Side-chain swaps in a minibinder against a glyoxalase-family protein

The target is a glyoxalase/fosfomycin resistance/dioxygenase domain-containing protein.

Target sequence: MERTLMQVYVKGSAEAVELYQKAFNTTLGYNVVHEDGTFYHSELNVYGQIISVAERTDDADSITGNTMQFCLQFSKEETDLLKKAYDILTDNAKILFPLGPCDYTTHLADLIDKFGVRWCLFVG

Starting binder sequence: NPSQAVLTPDHKEALEAIILIRKLRRKLKKNAGDITEADLDAVDAAFAIAKDFIARFGDSEDAPSKMIVNDLRAAVQRNTGPFAEARERLAQ

Modelled complex:
């Protein structure tokens, strides 16, 4: 085992990479760029998980599905990081659970971002 | 930017071939009756481009070329059979 990557295929990969860099306080790692600035390959280190963002090149609409999400568990001391990520990711997102308390945490959010990627953010 | 690679014209041509193969595979899956002889000729040309790139860059140590070769091999493997069947079907 050398490493694991989570492959994310989106329409608008240049914008997605910019958004995720801001949301997760990270910078773009290794990347291969098309002439139009979209990514054939990119790597973002999201709190120890490499997320690879690439341009989806077919003409079909994006489908989120119902079997996968990125789940980010923040410590109580990291609540401000969660709030920042939420504020950035919710731009033109579908909010499934708006940031707030639930039975097991003071801060939970569940959303599909503007690129069709699903995120769960919670303090625990 | 030392972390960034920019695609060459050869890379662009190969990726356009993959895009065409995948586009026509979706058309074939949606309704095989909509596939035309012109579609199959376009796919054959795209397969030729893919196989040429694999032959020229199959042993490349260049990371973008290695990634593209892997994608092309998978596309050829997955799609050769289905399009061969589609051409036989059209010939009836």
């Amino acid at each position: 085992m050398e490493r694991t990557l989570m492959q994310v295929y989106v329409k608008g990969s240049a914008e997605a990479v910019e958004l995720y860099q801001k949301a997760f306080n990270t910078t773009l790692g290794y990347n291969v760029v098309h002439e139009d600035g979209t990514f054939y390959h990119s790597e973002l280190n999201v709190y120890g998980q490499i997320i690879s963002v690439a341009e989806r090149t077919d003409d079909a609409d994006s489908i989120t599905g119902n079997t996968m999400q990125f789940c980010l568990q923040f410590s109580k001391e990291e609540t401000d990081l969660l709030k920042k990520a939420y504020d950035i990711l919710t731009d033109n997102a579908k909010i499934l659970f708006p940031l707030g308390p639930c039975d097991y945490t003071t801060h939970l959010a569940d959303l599909i971002d503007k690129f069709g990627v699903r995120w769960c953010l919670f303090v625990g | 930017n030392p972390s960034q690679a920019v695609l060459t014209p050869d890379h662009k041509e190969a990726l356009e071939a993959i895009i065409l193969i995948r586009k026509l595979r979706r058309k074939l899956k949606k309704n095989a009756g909509d596939i035309t002889e012109a579609d199959l000729d376009a796919v054959d040309a795209a397969f030729a481009i893919a196989k040429d790139f694999i032959a020229r860059f199959g042993d490349s140590e260049d990371a973008p070329s290695k990634m593209i070769v892997n994608d092309l091999r998978a596309a050829v493997q997955r799609n050769t059979g289905p399009f061969a069947e589609a051409r036989e079907r059209l010939a009836q």

Nothing here is measured; all structures and outcomes are computed predictions.

Trial 1 swaps binder alanine 63 to leucine and aspartate 71 to asparagine, both in helix 3, and the predicted effect on binding is unfavorable. In the starting design, Ala63 grazes target Tyr30 and Asp71 hydrogen-bonds to target Tyr40. The variant cannot be placed reliably on the target, so neither swap can be singled out. The starting design remains the running best.

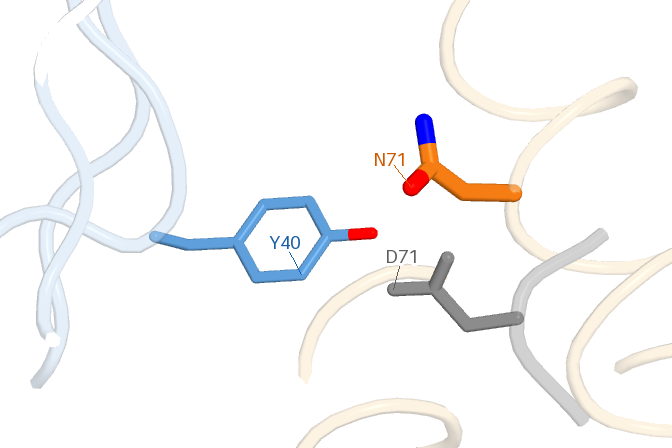
Aspartate 71 to asparagine beside target Tyr40, with the old side chain in gray, the new one in orange and the target in blue. Each close-up shows one of several predicted models, with close polar atoms joined by dashes; some don't hold up in repeat predictions, and the text doesn't count them.

In trial 2, with proline 64 changed to isoleucine in helix 3, the modelled interaction is about as strong as before. Pro64 only brushes target Tyr30 and Val32, whereas Ile64 rests against Val32, and binder Ser3 gains contact with target Gly29. The added packing brings no clear advantage, and the swap is not kept.

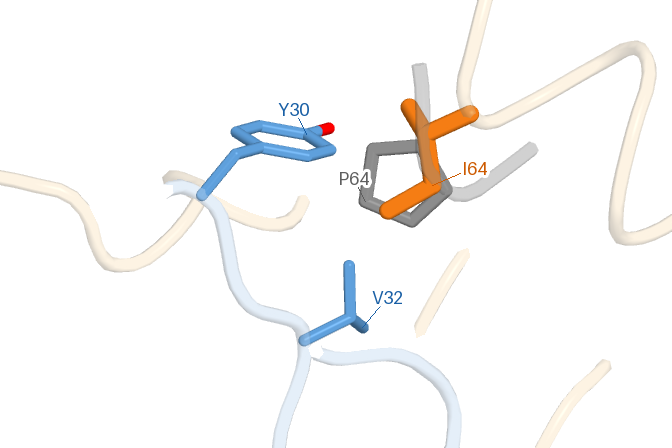
Proline 64 to isoleucine, with target Tyr30 and Val32.

In trial 3, the predicted affinity conferred by isoleucine 19 to leucine exceeds that of the running best. This helix 1 side chain trades contact with target Thr57 for target His34, while binder Ser3 and Ala63 settle against target Gly29 and Tyr30, respectively. Leucine branches farther from the backbone than isoleucine, which may let the binder seat more closely. Leu19 is carried forward.

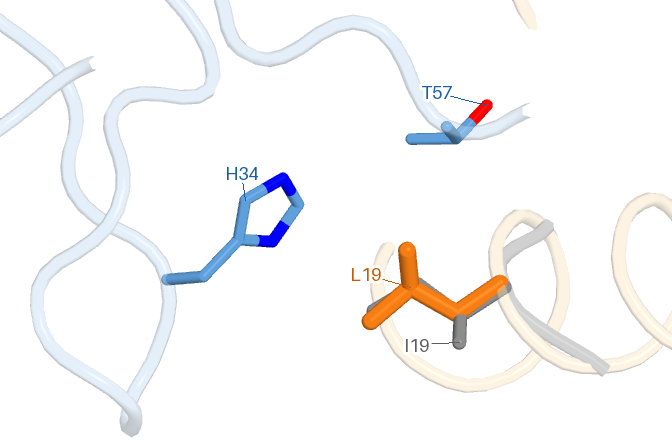
Isoleucine 19 to leucine, with target His34 and Thr57 and the old binder laid onto the new pose.

According to the structural model, isoleucine 68 to leucine in trial 4 greatly decreases binding. Ile68 in helix 3 lies against target Tyr40, and the leucine variant has no dependable bound arrangement. Because the two side chains are equal in size and similarly hydrophobic, shape probably matters here. Ile68 stays.

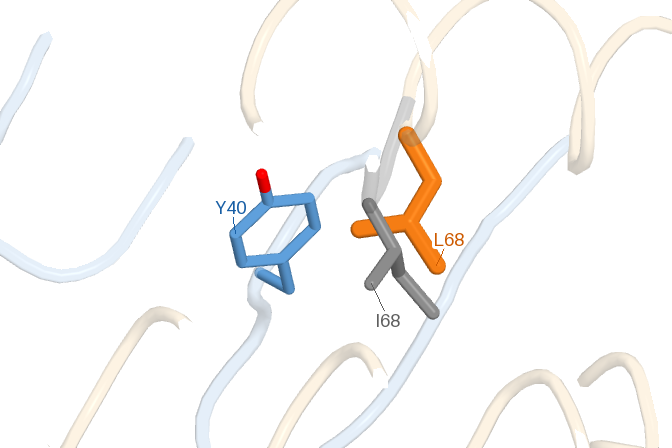
Isoleucine 68 to leucine, with target Tyr40.

Trial 5 evaluates arginine 26 to serine in helix 1 and alanine 45 to glutamate in helix 2. This binder is expected to bind about as strongly as the running best. Arg26 hydrogen-bonds to the backbone of target Thr57 and leans on target Asp58, while Ser26 only skims Asp58. A new contact between binder Ile18 and target Tyr40 may offset the loss. Binder position 45 makes no lasting contact in either form, and neither swap is kept.

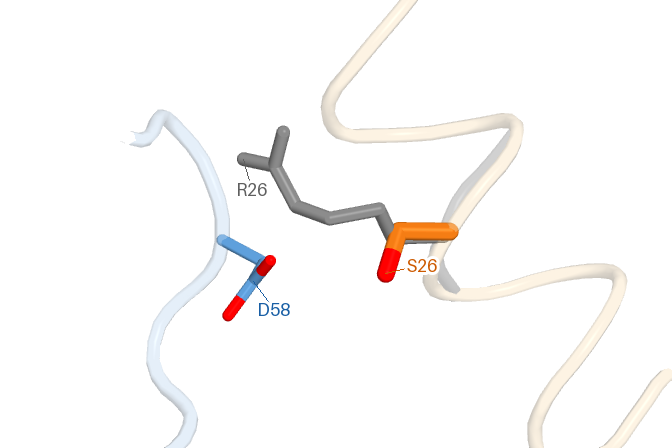
Arginine 26 to serine, with target Asp58 and the old binder laid onto the new pose.

Trial 6 pairs glutamine 4 to asparagine with alanine 63 to leucine, and the prediction is strongly unfavorable. Gln4, in the binder's N-terminal loop, hydrogen-bonds to target Asn31 and lies against it and Val33, while binder Ala63 touches target Tyr30. The variant yields no trustworthy pose. The shorter amide may fall short of Asn31, but Leu63, shared with trial 1, is also suspect. Both swaps are dropped.

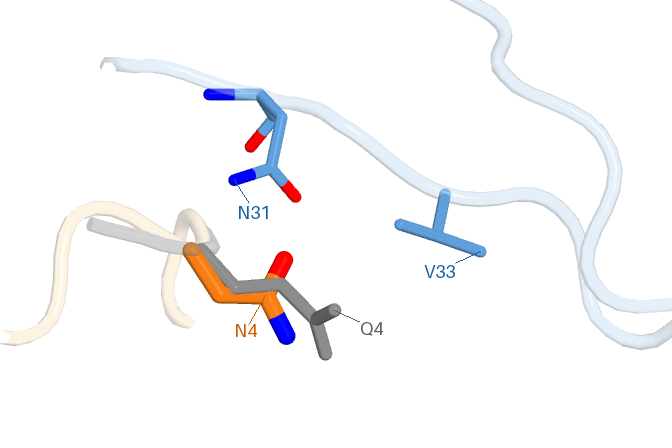
Glutamine 4 to asparagine, with target Asn31 and Val33.

In trial 7, with serine 3 changed to asparagine and alanine 63 to arginine, the modelled interaction is strengthened. In the binder's loop, Asn3 keeps serine's contact with target Gly29 and backbone pairing with Asn31, and adds a hydrogen bond to the backbone of target Leu28. Binder Arg63 stays against target Tyr30 and forms a salt bridge with target Glu43, despite the like charge of target Arg3 nearby. Binder Ile18 also meets target Tyr40. Either swap could supply the gain, and both are carried forward.

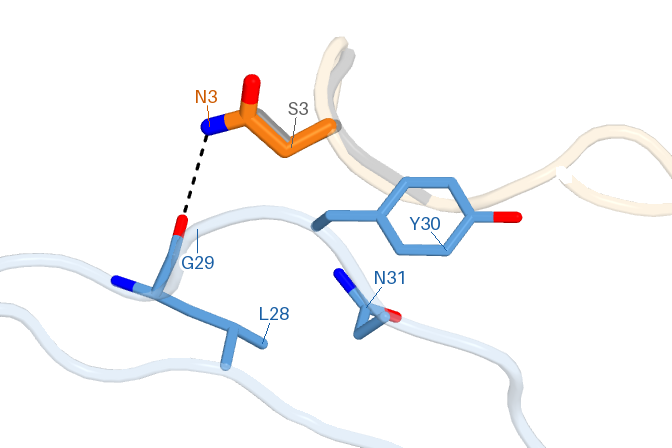
Serine 3 to asparagine, with target Leu28, Gly29, Tyr30 and Asn31.

In trial 8, the computed affinity conferred by glutamine 4 to histidine and arginine 22 to leucine trails that of the running best. His4 reproduces the contacts with target Asn31 and Val33, while Leu22 in helix 1 loses a faint contact with target Tyr40. The binder's loop gains contacts with target Val33 but loses those of Asn3 with target Leu28 and Gly29, and of Ala5 with target Tyr30. This apparent shift may be the cost, and neither swap is kept.

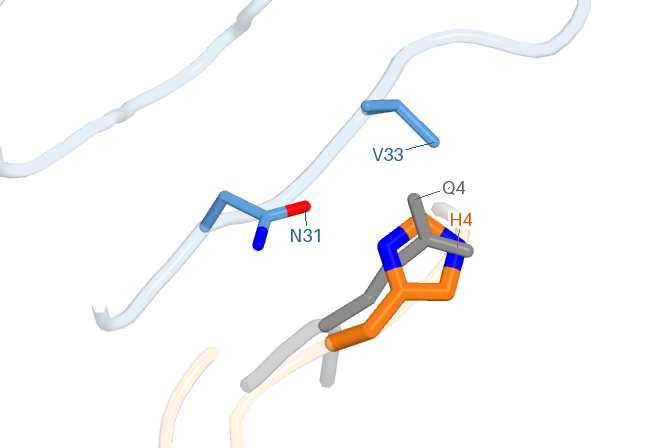
Glutamine 4 to histidine, with target Asn31 and Val33.

According to the model, alanine 5 to tryptophan in trial 9 sharply decreases binding. Ala5 sits against target Tyr30 while its backbone pairs with that of target Asn31, and no reliable complex emerges with Trp5. A loop held so close to a target strand probably has no room for an indole ring. Ala5 stays.

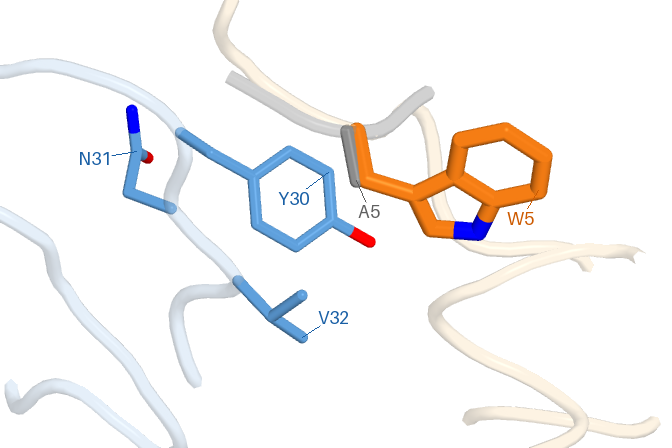
Alanine 5 to tryptophan, with target Tyr30, Asn31 and Val32.

Trial 10 evaluates asparagine 3 to aspartate and leucine 7 to glutamate. This binder is predicted to bind far more weakly than the running best, and its placement is uncertain. Aspartate lacks the amide with which Asn3 presumably donates a hydrogen bond to target Leu28, and glutamate puts a charge where Leu7 covers the nonpolar target Val32. Either could unseat the loop, and both are dropped.

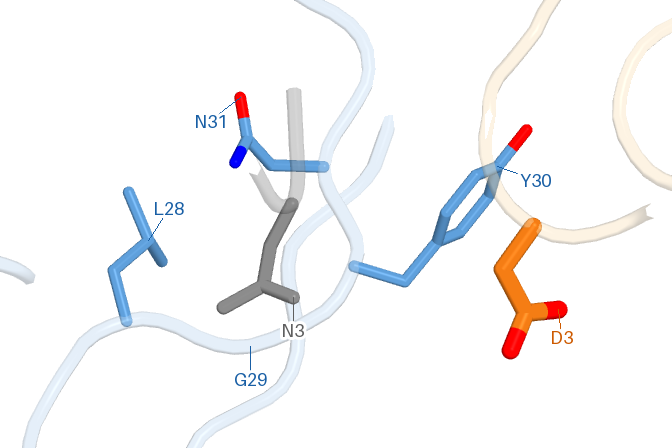
Asparagine 3 to aspartate, with target Leu28, Gly29, Tyr30 and Asn31 and the variant laid onto the earlier design's pose.

Trial 11 swaps glutamate 16 to arginine and arginine 26 to serine, both in helix 1, and the predicted effect is favorable. Glu16 has no stable partner, whereas Arg16 lies along target Glu35 and forms a salt bridge with it. Ser26 gives up a hydrogen bond to target Thr57 for one to the backbone of target Asp59, and still touches Asp58. Binder Met67, Ile68 and Asp71 all gain contacts with target Tyr40. Since the pair containing Ser26 is neutral in trial 5, Arg16 is the likelier contributor, though it is not tested alone. Both are carried forward.

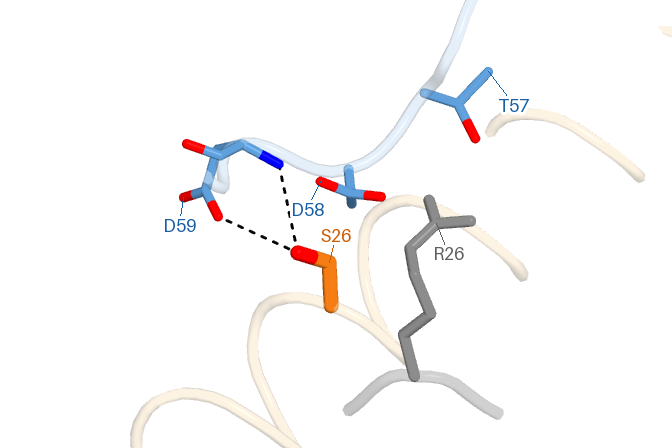
Arginine 26 to serine, with target Thr57, Asp58 and Asp59.

In trial 12, with leucine 15 changed to tyrosine and aspartate 71 to leucine, the modelled interaction is greatly weakened. Tyr15 in helix 1 keeps leucine's contact with target Tyr40 and adds Val32, but Leu71 loses both the hydrogen bond and the packing with Tyr40. The binder also loses its salt bridge to target Glu35, its packing against His34 and its hydrogen bond to Asp59. A displaced helix 1, the missing carboxylate or both may be responsible. Neither swap is kept.

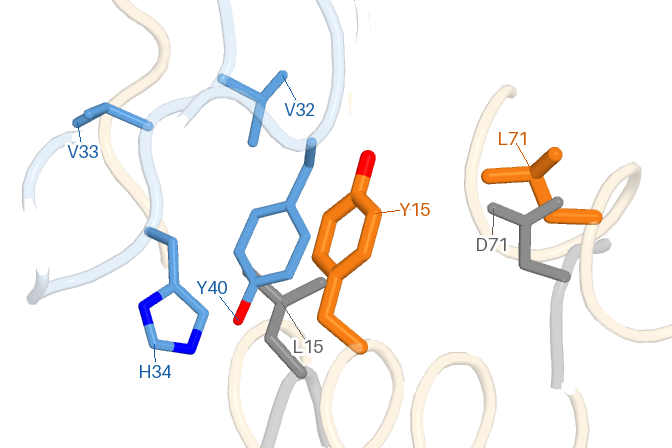
Leucine 15 to tyrosine and aspartate 71 to leucine, with target Val32, Val33, His34 and Tyr40.

In trial 13, the predicted affinity conferred by leucine 15 to tryptophan and arginine 16 to alanine falls far below that of the running best. Trp15 reaches target His34 and Thr57 as well as Tyr40, but binder Asn3, Leu19 and Ser26 lose contacts with target Leu28, His34 and Asp58, respectively. Ala16 leaves target Glu35, which pairs with binder Lys12 instead. As in trial 12, a large ring at binder position 15 may gain contacts at its neighbors' expense. Both swaps are dropped.

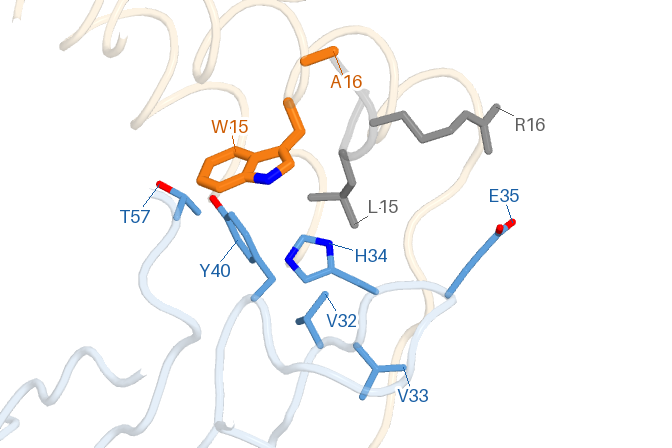
Leucine 15 to tryptophan and arginine 16 to alanine, with target Val32, Val33, His34, Glu35, Tyr40 and Thr57.

According to the model, glutamine 77 to arginine and glutamate 85 to lysine in trial 14 leave binding essentially unaffected. Neither helix 3 position engages the target steadily before or after, so added positive charge there appears to matter little. The running best is unchanged.

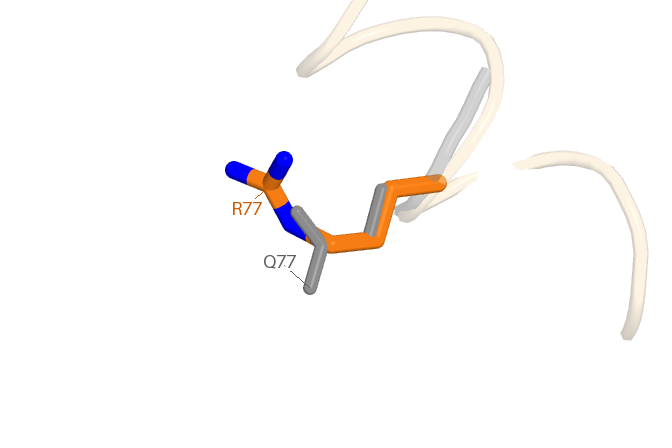
Glutamine 77 to arginine, with no target residue close enough to be drawn.

Trial 15 evaluates lysine 12 to arginine and arginine 16 to tyrosine. This binder is expected to bind more weakly than the running best. Lys12 only grazes target Glu35, whereas Arg12 lies against it and forms a salt bridge; Tyr16 finds no steady partner. The bridge thus moves one turn along helix 1, which suggests that position 12 is an imperfect substitute for position 16. Neither swap is kept.

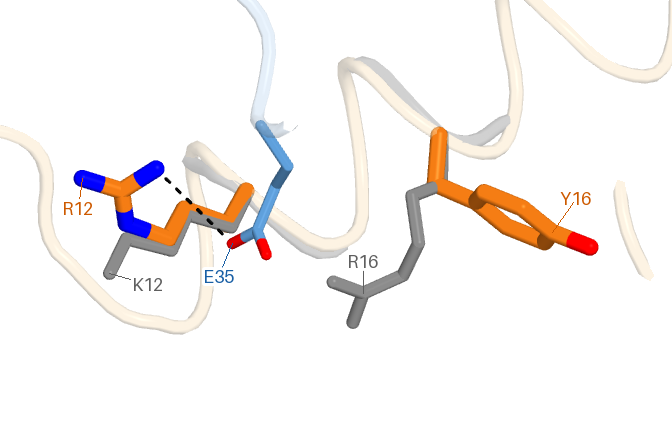
Lysine 12 to arginine and arginine 16 to tyrosine, with target Glu35.

Trial 16 combines arginine 16 to methionine with arginine 63 to glutamate, and the computed effect is unfavorable. Met16 does not hold target Glu35. Glu63 still rests on target Tyr30 but cannot pair with target Glu43, and binder Ser26 loses its hydrogen bond to target Asp59. Removing the like charge near target Arg3 apparently does not repay these losses, and both arginines stay.

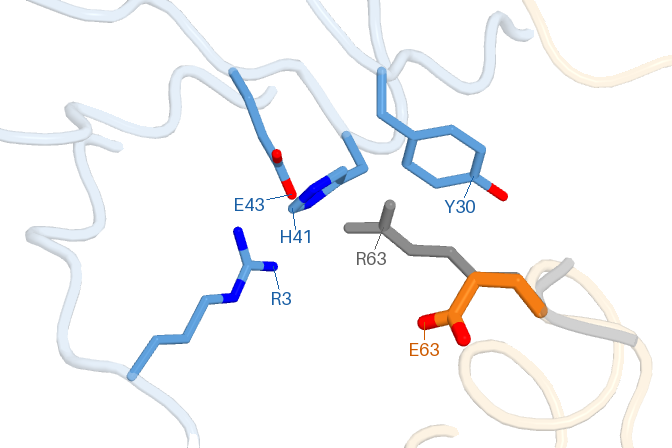
Arginine 63 to glutamate, with target Arg3, Tyr30, His41 and Glu43.

In trial 17, with lysine 12 changed to alanine and methionine 67 to alanine, the modelled interaction is weakened. Binder position 12 stays at the fringe of target Glu35. Ala67 in helix 3 retains the backbone hydrogen bond to target Tyr40 but loses methionine's packing across target Tyr30, Tyr40 and His41, making it the more plausible cause. Both swaps are dropped.

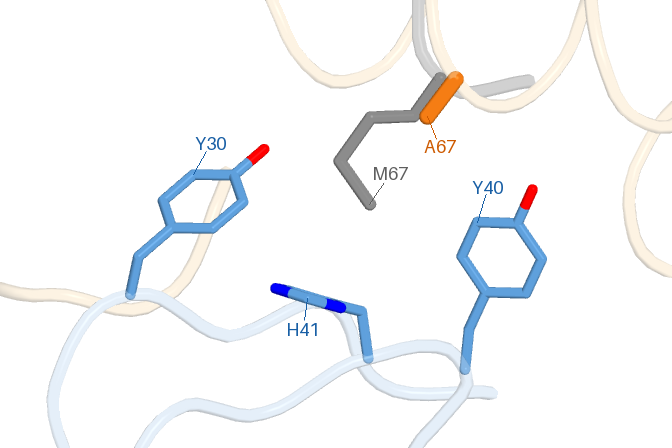
Methionine 67 to alanine, with target Tyr30, Tyr40 and His41.

In trial 18, the predicted affinity conferred by aspartate 71 to phenylalanine trails that of the running best by a wide margin. Asp71 touches and hydrogen-bonds to target Tyr40, while Phe71 makes no lasting contact. Binder Met67 gains contact with target Val32 but loses its backbone hydrogen bond to Tyr40, and binder Ile68 also parts from that ring. Together with trials 1 and 12, this suggests that the tyrosine's hydroxyl is best served by a small, charged acceptor. Asp71 stays.

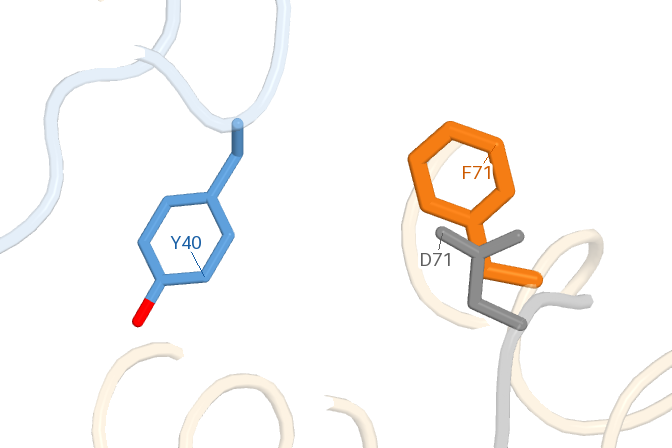
Aspartate 71 to phenylalanine, with target Tyr40.

The best design overall is that of trial 11, which has a confidently modelled interface and is predicted to bind far better than the start. It carries serine 3 to asparagine, glutamate 16 to arginine, isoleucine 19 to leucine, arginine 26 to serine and alanine 63 to arginine.

Final binder sequence: NPNQAVLTPDHKEALRAILLIRKLRSKLKKNAGDITEADLDAVDAAFAIAKDFIARFGDSEDRPSKMIVNDLRAAVQRNTGPFAEARERLAQ

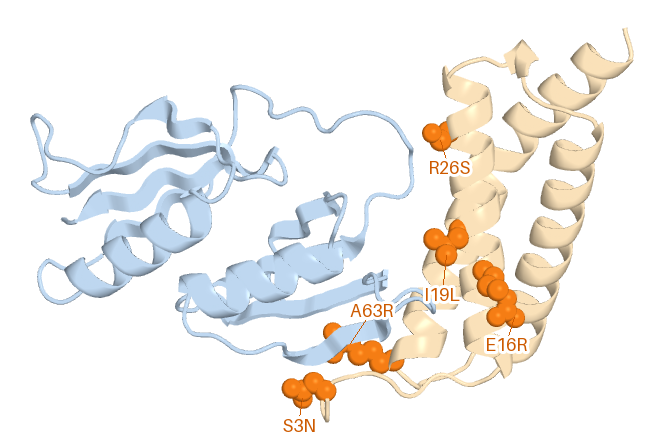
The whole final complex, with the target in pale blue, the binder in pale orange and the side chains that differ from the start as orange spheres.

The predictions favor a binder whose N-terminal loop lies closely along target residues Leu28 to Val33 and pairs with the backbone of Asn31. That loop does best with hydrogen-bonding amides at Asn3 and Gln4, a small side chain at Ala5 and a nonpolar one at Leu7. Around target Tyr40, the preferred binder residues are the aliphatic Leu15, the long and flexible Met67, the beta-branched Ile68 and the hydrogen-bond acceptor Asp71, with Leu19 against target His34. Acidic parts of the target are met by binder Arg16 at Glu35, Arg63 at Glu43 and the small, polar Ser26 beside Asp58 and Asp59.

Single swaps argue most directly against tryptophan at binder position 5, leucine at 68 and phenylalanine at 71. Paired swaps, with less certain attribution, disfavor acidic residues at 3 and 7, asparagine or histidine at 4, large rings at 15, leucine at 63, a shortened side chain at 67 and the loss of either salt-bridging arginine. Added charge away from the interface brings no predicted benefit, and the predictions disfavor new contacts that come at the price of established ones.